# An antibody Fv against small ubiquitin-related modifier 1

Small ubiquitin-related modifier 1 is a compact protein that cells attach to other proteins to regulate them. The site considered here spans the edge of its sheet, neighbouring loops and a short helix.

Target: MSANQEEDKKPGDGGAHINLKVKGQDGNEVFFRIKRSTQLKKLMNAYCDRQSVDMNSIAFLFDGRRLRAEQTPDELDMEDGDEIDAMLHQTGGSGGGATA

Starting design: VH: EVQLQESGPSLVKPSQTLSLTCSVTGDSSGRGRSSWIRKFPGNKLEYMGYIGRRGNTYYHPSLKSRISITRDTSKNQHYLQLSSVTTEDTATYYCANRSLEYWGEGTLVTVSA VL: DIVLTQSPATLSVTPGDSVSLSCRASQSVIFLLHWYQQKSHESPRLLIKYAKVLMSGIPSRFSGSGSGTDFTLSINSVETEDFGMYFCQQGQEEPSTFGGGTKLEIK

Backbone model:
């Protein structure tokens, strides 16, 4: 799967990396390793690049809510092994699309 | 498998503080992320608030002056306090995880003189 | 707050009937709309998340559809175990809110 991991401390370390799973509608899973302080934009861009889709066409979902690109795992209380759903949604109207 | 259980007094007098405990078993949830929801007579559900892993809280604006959600991660317990209750706070109180996939059994709290 | 309006308030059916329950939002929730079942003396049970994603262990006779402001929960061939209350809930905006519920009861 993804081979871009960095060595770091996990539990009890606010600057630690965590592993997040992004699950597509087809059941495809992509794993990402990201610092708790890094904006999720990095993960979203990497996922969309891998799937060859426009970022505006994908909604990323966690805990029943839509994620925004500027949010961080820390802000969302994400934990190692947490799962993000990636779902296609219609974009094309003004002001109705996904946010980055 | 995750199980949640509410506990506390079933009868509270007006102007007092309603205090409930949510105990989590069956899984190490030690994450400290939980929600409180209440169901009024007449089937109206209200999301009351949550506490996150880092102790950050969200409270429903209508309850913000009266509500406190705290936790003890070593006991895997979460606590709801609602001060200055009135009969309008009579409801069944539930704790749940943040995604509202796992719910406790609920506990009826009656506020009566 | 986003108001969710469920209709009808009560739906009386015979087992085997197919039914649709409506949830309408006062403003767009995109697809952050979730469906719960609550039977007598039980806690709510999440059936469908994100408008159409069926939760593990939920019978395939349940399905969800809709986006934006109009959402439907469909039950194809109601079983006796399906009677109870159904609630929708939105996760788009704080505070998260619930609809007033639809009671599905035996005719």
């Amino acid at each position: 799967m993804s081979a871009n991991q960095e060595e770091d401390k996990k539990p009890g370390d606010g600057g630690a990396h965590i592993n997040l799973k992004v699950k597509g509608q087809d059941g495809n899973e992509v794993f990402f390793r990201i610092k708790r302080s890094t904006q999720l934009k990095k993960l979203m861009n990497a996922y969309c690049d891998r799937q060859s889709v426009d970022m505006n066409s994908i909604a990323f979902l966690f805990d029943g809510r839509r994620l925004r690109a500027e949010q961080t795992p820390d802000e969302l209380d994400m934990e190692d092994g947490d799962e993000i759903d990636a779902m296609l949604h219609q974009t094309g109207g003004s002001g109705g699309g996904a946010t980055a | 498998e995750v199980q949640l259980q509410e506990s506390g007094p079933s009868l509270v007098k007006p102007s007092q503080t309603l205090s409930l405990t949510c105990s989590v078993t069956g899984d190490s949830s030690g994450r400290g992320r939980s929600s409180w929801i209440r169901k009024f007579p007449g089937n109206k559900l209200e999301y009351m608030g949550y506490i996150g892993r880092r102790g950050n809280t969200y409270y429903h604006p209508s309850l913000k002056s009266r509500i406190s959600i705290t936790r003890d991660t070593s006991k895997n317990q979460h606590y709801l306090q609602l001060s200055s209750v009135t009969t309008e706070d009579t409801a069944t109180y539930y704790c749940a995880n943040r995604s509202l996939e796992y719910w406790g059994e609920g506990t009826l709290v009656t506020v009566s003189a | 707050d986003i108001v969710l309006t469920q209709s009808p308030a009560t739906l009386s059916v015979t087992p085997g009937d197919s039914v649709s329950l409506s949830c309408r939002a006062s403003q767009s929730v995109i697809f952050l709309l979730h469906w719960y079942q609550q039977k007598s003396h039980e806690s709510p049970r999440l059936l469908i998340k994100y408008a159409k994603v069926l939760m593990s262990g939920i019978p395939s006779r349940f399905s969800g559809s809709g986006s934006g402001t109009d959402f439907t929960l469909s039950i194809n061939s109601v079983e006796t175990e399906d009677f109870g209350m159904y609630f929708c809930q939105q996760g788009q905006e704080e505070p998260s809110t619930f609809g007033g519920g639809t009671k599905l009861e035996i005719k």

Structures and binding outcomes alike come from computation, and none has been measured. Numbering runs sequentially along each chain rather than following an antibody scheme. Binder residues are marked VH or VL, and unmarked residues belong to the target. Each variant is made from the running best and compared with it.

## The VH arginines

Problem: What does VH p.Arg98Lys do in CDR-H3?

Solution: It is predicted to be harmless, and the starting design stays the running best. The arginine rests against Asp63, close to the like charge of Arg65. Lysine avoids that close approach but only grazes Asp63, so the effects may cancel.

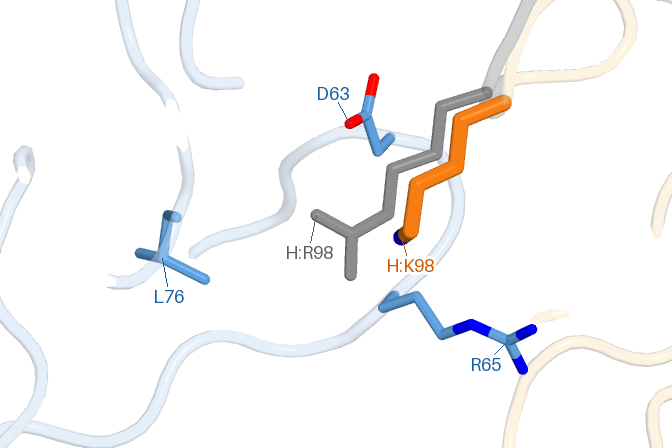
VH p.Arg98Lys with target Asp63, Arg65 and Leu76; close-ups show the old side chain in gray, the new in orange and target residues in blue. These views use one predicted model apiece and draw its polar contacts as dashes; the description keeps to bonds found in a majority of the models.

Problem: How does VH p.Arg53Tyr fare in CDR-H2?

Solution: Predicted affinity holds steady, and the change is not kept. Tyrosine gives up the salt bridge to Glu79 but still lies against that residue and keeps the backbone hydrogen bond to Asp77. The charge here appears dispensable.

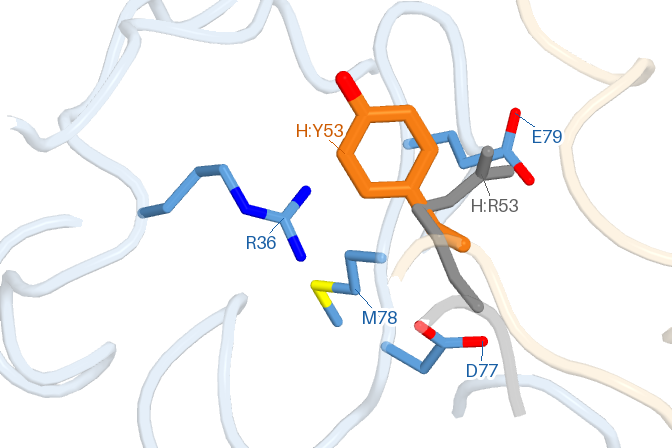
VH p.Arg53Tyr with target Asp77, Met78 and Glu79.

## Across both chains

Problem: What follows from pairing VH p.Arg31Met in CDR-H1 with VL p.Gln92Asp in CDR-L3?

Solution: Predicted affinity rises sharply, and both changes enter the running best. VH Arg31 lies against Glu79, whereas methionine finds no lasting contact. VL Gln92 has no steady partner, but aspartate forms salt bridges with Arg66 and Arg68, and its backbone hydrogen-bonds to Arg68. An acid suits this basic patch, though neither change is tested alone, so the credit belongs to the pair.

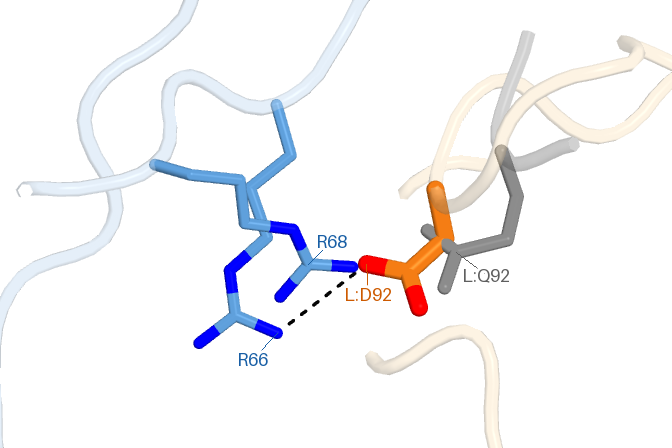
VL p.Gln92Asp with target Arg66 and Arg68.

Problem: What happens with VH p.Arg98Tyr?

Solution: This is expected to hurt and is set aside. In the running best, VH Arg98 now forms a salt bridge with Asp63. Tyrosine preserves the contacts with Asp63 and Arg65 but cannot pair charges, a plausible reason for the decline. VH Arg33 also loses its bridge to Asp82.

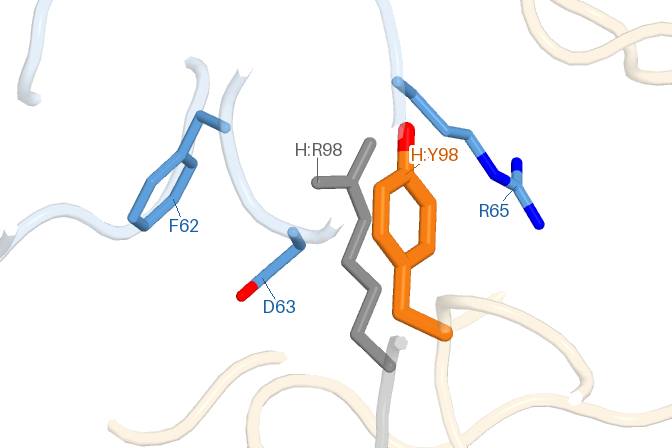
VH p.Arg98Tyr with target Phe62, Asp63 and Arg65.

Problem: What is the effect of VL p.Phe31Ile in CDR-L1?

Solution: The change is predicted to be helpful and is carried forward. Phenylalanine touches Ala59, Leu61, Met87 and His89, while isoleucine keeps only Ala59 and Met87. Meanwhile, VL Tyr50 regains a hydrogen bond to the Gly64 backbone. Perhaps the smaller hydrophobic side chain lets its neighbours settle better.

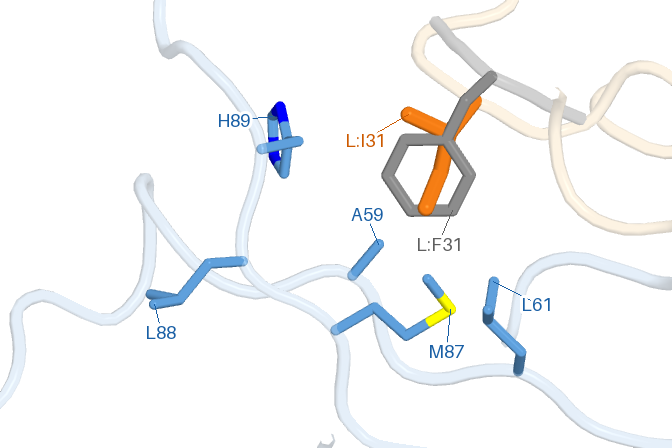
VL p.Phe31Ile with target Ala59, Leu61, Met87 and His89.

Problem: How does VL p.Lys52Leu in CDR-L2 compare?

Solution: It is expected neither to help nor to hurt, so lysine stays. Lysine only brushes Gln25 and Met87, and leucine only Met87. The position seems too peripheral to matter much.

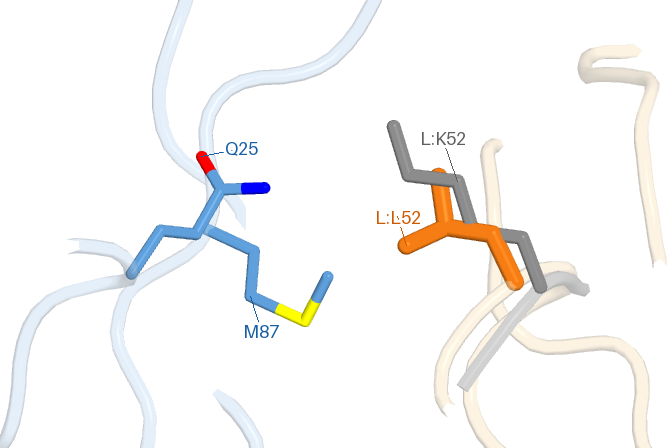
VL p.Lys52Leu with target Gln25 and Met87.

## CDR-H2, CDR-L2 and CDR-H3

Problem: What comes of VH p.Gly52Ser in CDR-H2?

Solution: Predicted affinity falls steeply, and glycine is retained. Glycine scarcely reaches Asp77, whereas serine hydrogen-bonds to it, as VH Asn56 now does. However, the backbones of VH Arg53 and VH Arg54 lose their bonds to Asp77. A side chain here probably disturbs how the loop cradles that aspartate.

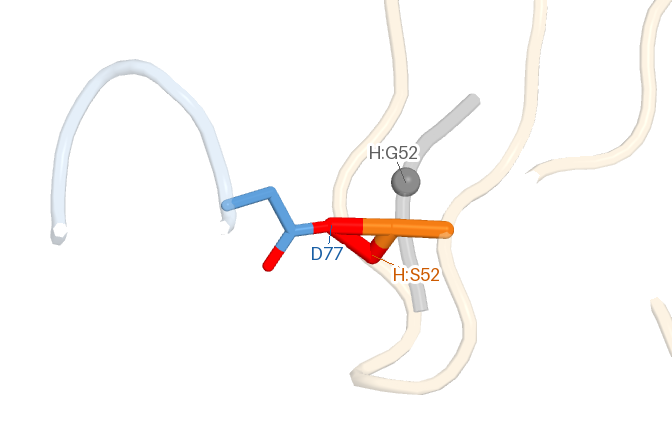
VH p.Gly52Ser with target Asp77.

Problem: And VH p.Tyr50Phe, in the same loop?

Solution: It is expected to help and joins the running best. Tyrosine makes only glancing contact with Glu75, while phenylalanine settles against Leu76. VH Tyr47 also meets Arg65, and VH Asn56 hydrogen-bonds to Asp77. Removing the hydroxyl likely lets the ring sit more comfortably on a nonpolar surface.

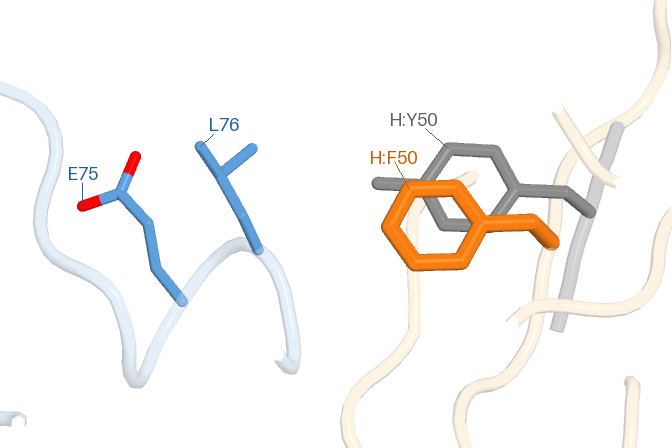
VH p.Tyr50Phe with target Glu75 and Leu76.

Problem: What does VL p.Tyr50Lys do in CDR-L2?

Solution: It is predicted to be very harmful and is dropped. Tyrosine covers Leu61, Gly64 and Met87 and hydrogen-bonds to the Gly64 backbone. Lysine keeps only Leu61 among these and adds a salt bridge to Asp85. That bridge seems poor compensation for putting a charge on a largely hydrophobic patch.

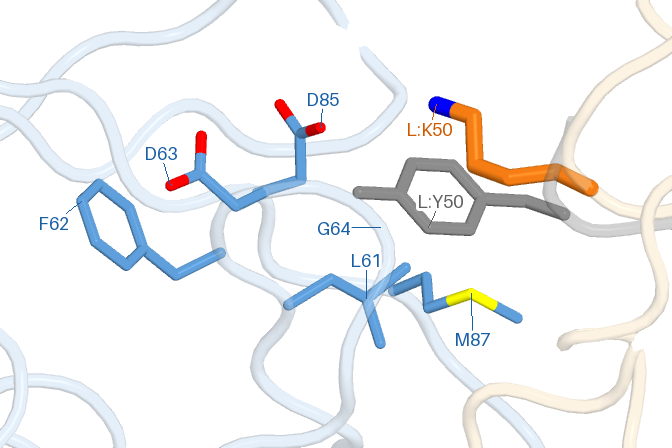
VL p.Tyr50Lys with target Leu61, Gly64, Asp85 and Met87.

Problem: Where does VH p.Ser99Asp in CDR-H3 lead?

Solution: The result is a large fall in predicted affinity, so serine remains. Serine nestles against Asp63, which the new aspartate hardly touches, as would fit repulsion between acids. VH Arg33 also loses its hold on Phe62, Asp82 and the Asp77 backbone, and new salt bridges from VH Arg53 apparently do not compensate.

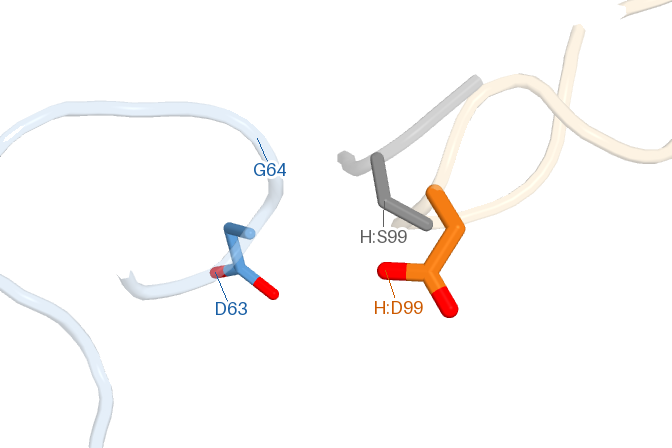
VH p.Ser99Asp with target Asp63 and Gly64.

Problem: How does VL p.Tyr50Pro fare?

Solution: Proline is predicted to be harmless, though it is not adopted. It loses tyrosine's contact and hydrogen bond with Gly64 but still meets Leu61 and Met87. Set beside lysine, this suggests that nonpolar contact matters more here than aromaticity.

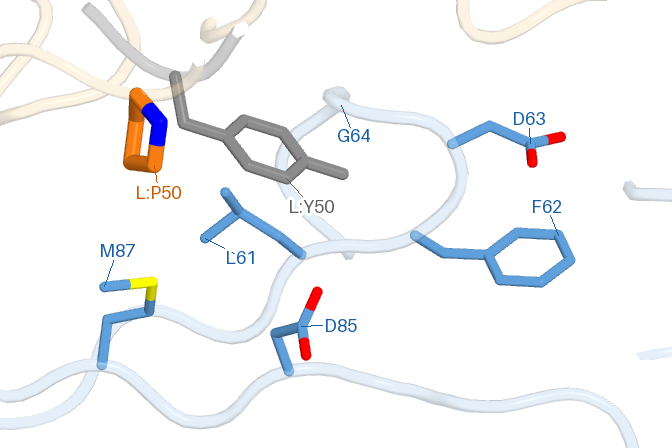
VL p.Tyr50Pro with target Leu61, Gly64 and Met87.

## Around the target's Gly64 and Asp77

Problem: What happens when VH p.Gly52Val accompanies VL p.Gly91Tyr in CDR-L3?

Solution: Together they are expected to hurt badly, and neither is kept. Valine presses on Asp77, which VH Gly52 only skims. Tyrosine lies against Gly64 and Arg65 but loses the backbone-to-backbone hydrogen bond between VL Gly91 and Arg66. VH Phe50 also leaves Leu76. Crowding at either position could be responsible.

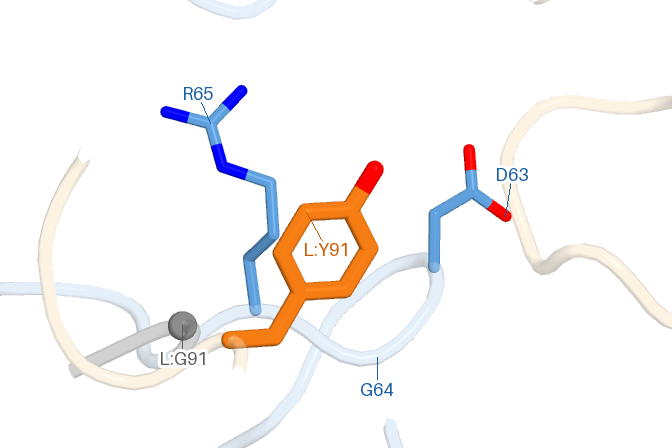
VL p.Gly91Tyr with target Asp63, Gly64 and Arg65.

Problem: What does VL p.Gly91Trp do alone?

Solution: Predicted affinity falls a long way, leaving the running best unchanged. Tryptophan keeps the backbone bond to Arg66 and adds contact with Arg65, yet VH Arg33 loses Phe62 and Asp82. The bulk may shift the wider interface even with that bond intact.

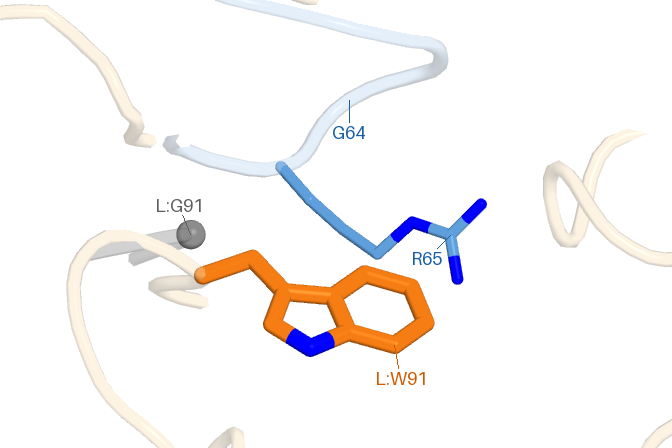
VL p.Gly91Trp with target Gly64 and Arg65.

Problem: What about VH p.Gly55His in CDR-H2 together with VL p.Tyr50Phe?

Solution: The pair is predicted to be harmless and is not carried forward. Histidine, like glycine, only grazes Asp77. Phenylalanine still covers Leu61, Gly64 and Met87 without tyrosine's hydrogen bond, again suggesting that the bond is optional.

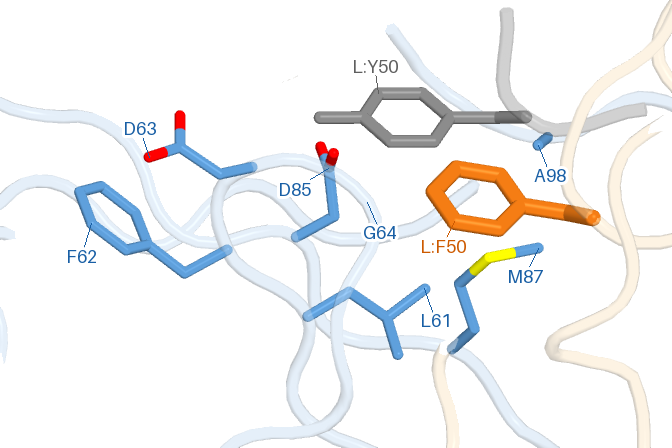
VL p.Tyr50Phe with target Leu61, Gly64 and Met87.

Problem: How does VH p.Arg98Lys behave in the present running best?

Solution: This time it is predicted to be harmful, and arginine stays. Lysine touches Asp63 and Arg65 but lacks arginine's salt bridge to Asp63, and VH Phe50 loses Leu76. The starting design has no such bridge to lose, which may explain why the same change is neutral there.

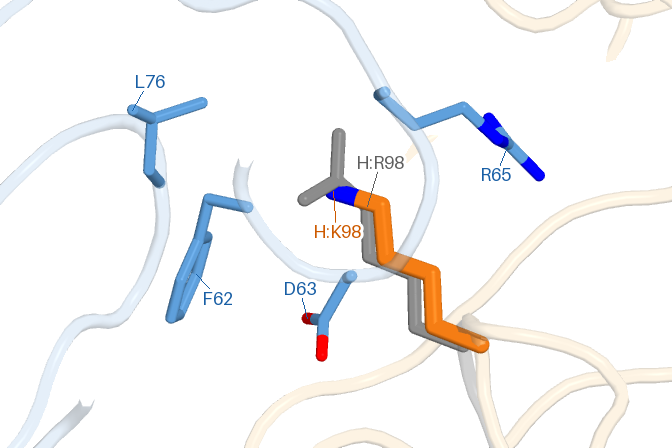
VH p.Arg98Lys with target Asp63, Arg65 and Leu76.

Problem: What is the result of VL p.Gly91Phe?

Solution: It is expected to hurt severely and is discarded. The ring meets Gly64 and Arg65, but glycine's backbone bond to Arg66 disappears, and VH Phe50 moves from Leu76 to Arg65. Since tryptophan fares poorly even with the bond, bulk is the likelier shared cause.

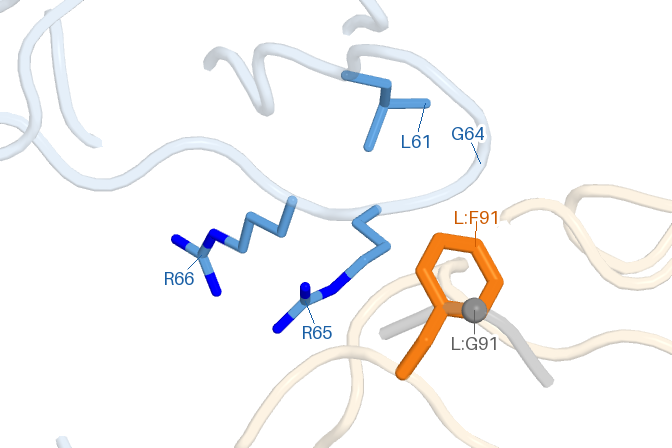
VL p.Gly91Phe with target Gly64, Arg65 and Arg66.

Problem: What does VL p.Leu32Ile do in CDR-L1?

Solution: Predicted affinity stays about level, and leucine is retained. Isoleucine keeps Leu61 and Arg66 but loses Arg65. VL Asp92 loses its bridge to Arg68 while VL Tyr50 trades its bond to Gly64 for one to Asp85, with little apparent net effect.

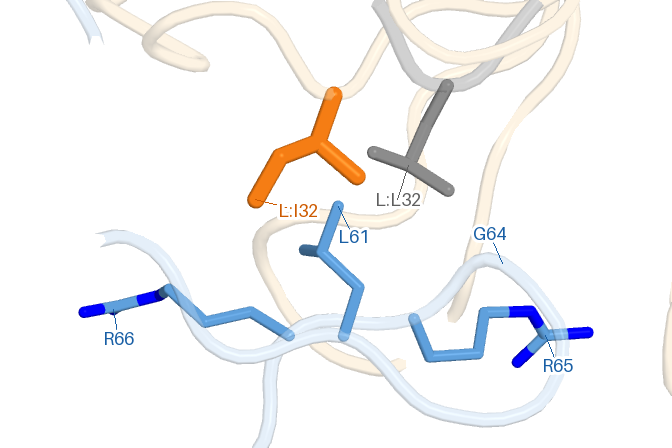
VL p.Leu32Ile with target Leu61, Arg65 and Arg66.

## The whole interface

The overall best carries VH p.Arg31Met, VH p.Tyr50Phe, VL p.Gln92Asp and VL p.Phe31Ile. Its predicted affinity is far above that of the start, and its interface is modelled with confidence.

Final design: VH: EVQLQESGPSLVKPSQTLSLTCSVTGDSSGMGRSSWIRKFPGNKLEYMGFIGRRGNTYYHPSLKSRISITRDTSKNQHYLQLSSVTTEDTATYYCANRSLEYWGEGTLVTVSA VL: DIVLTQSPATLSVTPGDSVSLSCRASQSVIILLHWYQQKSHESPRLLIKYAKVLMSGIPSRFSGSGSGTDFTLSINSVETEDFGMYFCQQGDEEPSTFGGGTKLEIK

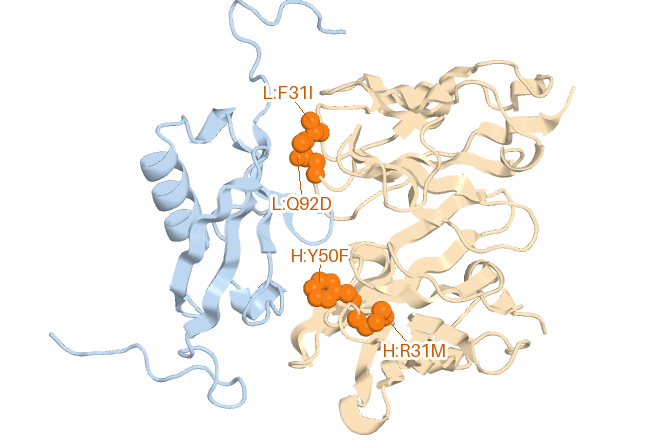
The final complex, with the target pale blue, the binder pale orange and side chains that differ from the start as orange spheres.

The predictions favor matching charges across this site. VH Arg33 and VH Arg98 meet Asp63, with VH Arg33 also reaching Asp82. VL Asp92, gained as part of a pair, faces Arg66 and Arg68, and VL Glu94 faces Arg65.

They also favor nonpolar contact: phenylalanine at VH 50 against Leu76, isoleucine at VL 31 against Met87, and an uncharged residue such as tyrosine, phenylalanine or proline at VL 50 over Leu61 and Met87. Glycine is preferred at VH 52 and VL 91, where it appears to leave room for backbone bonds to Asp77 and Arg66.

On these predictions, avoid a side chain at VH 52, an aromatic ring at VL 91, an acid at VH 99, lysine at VL 50, and replacing VH Arg98 once it pairs with Asp63.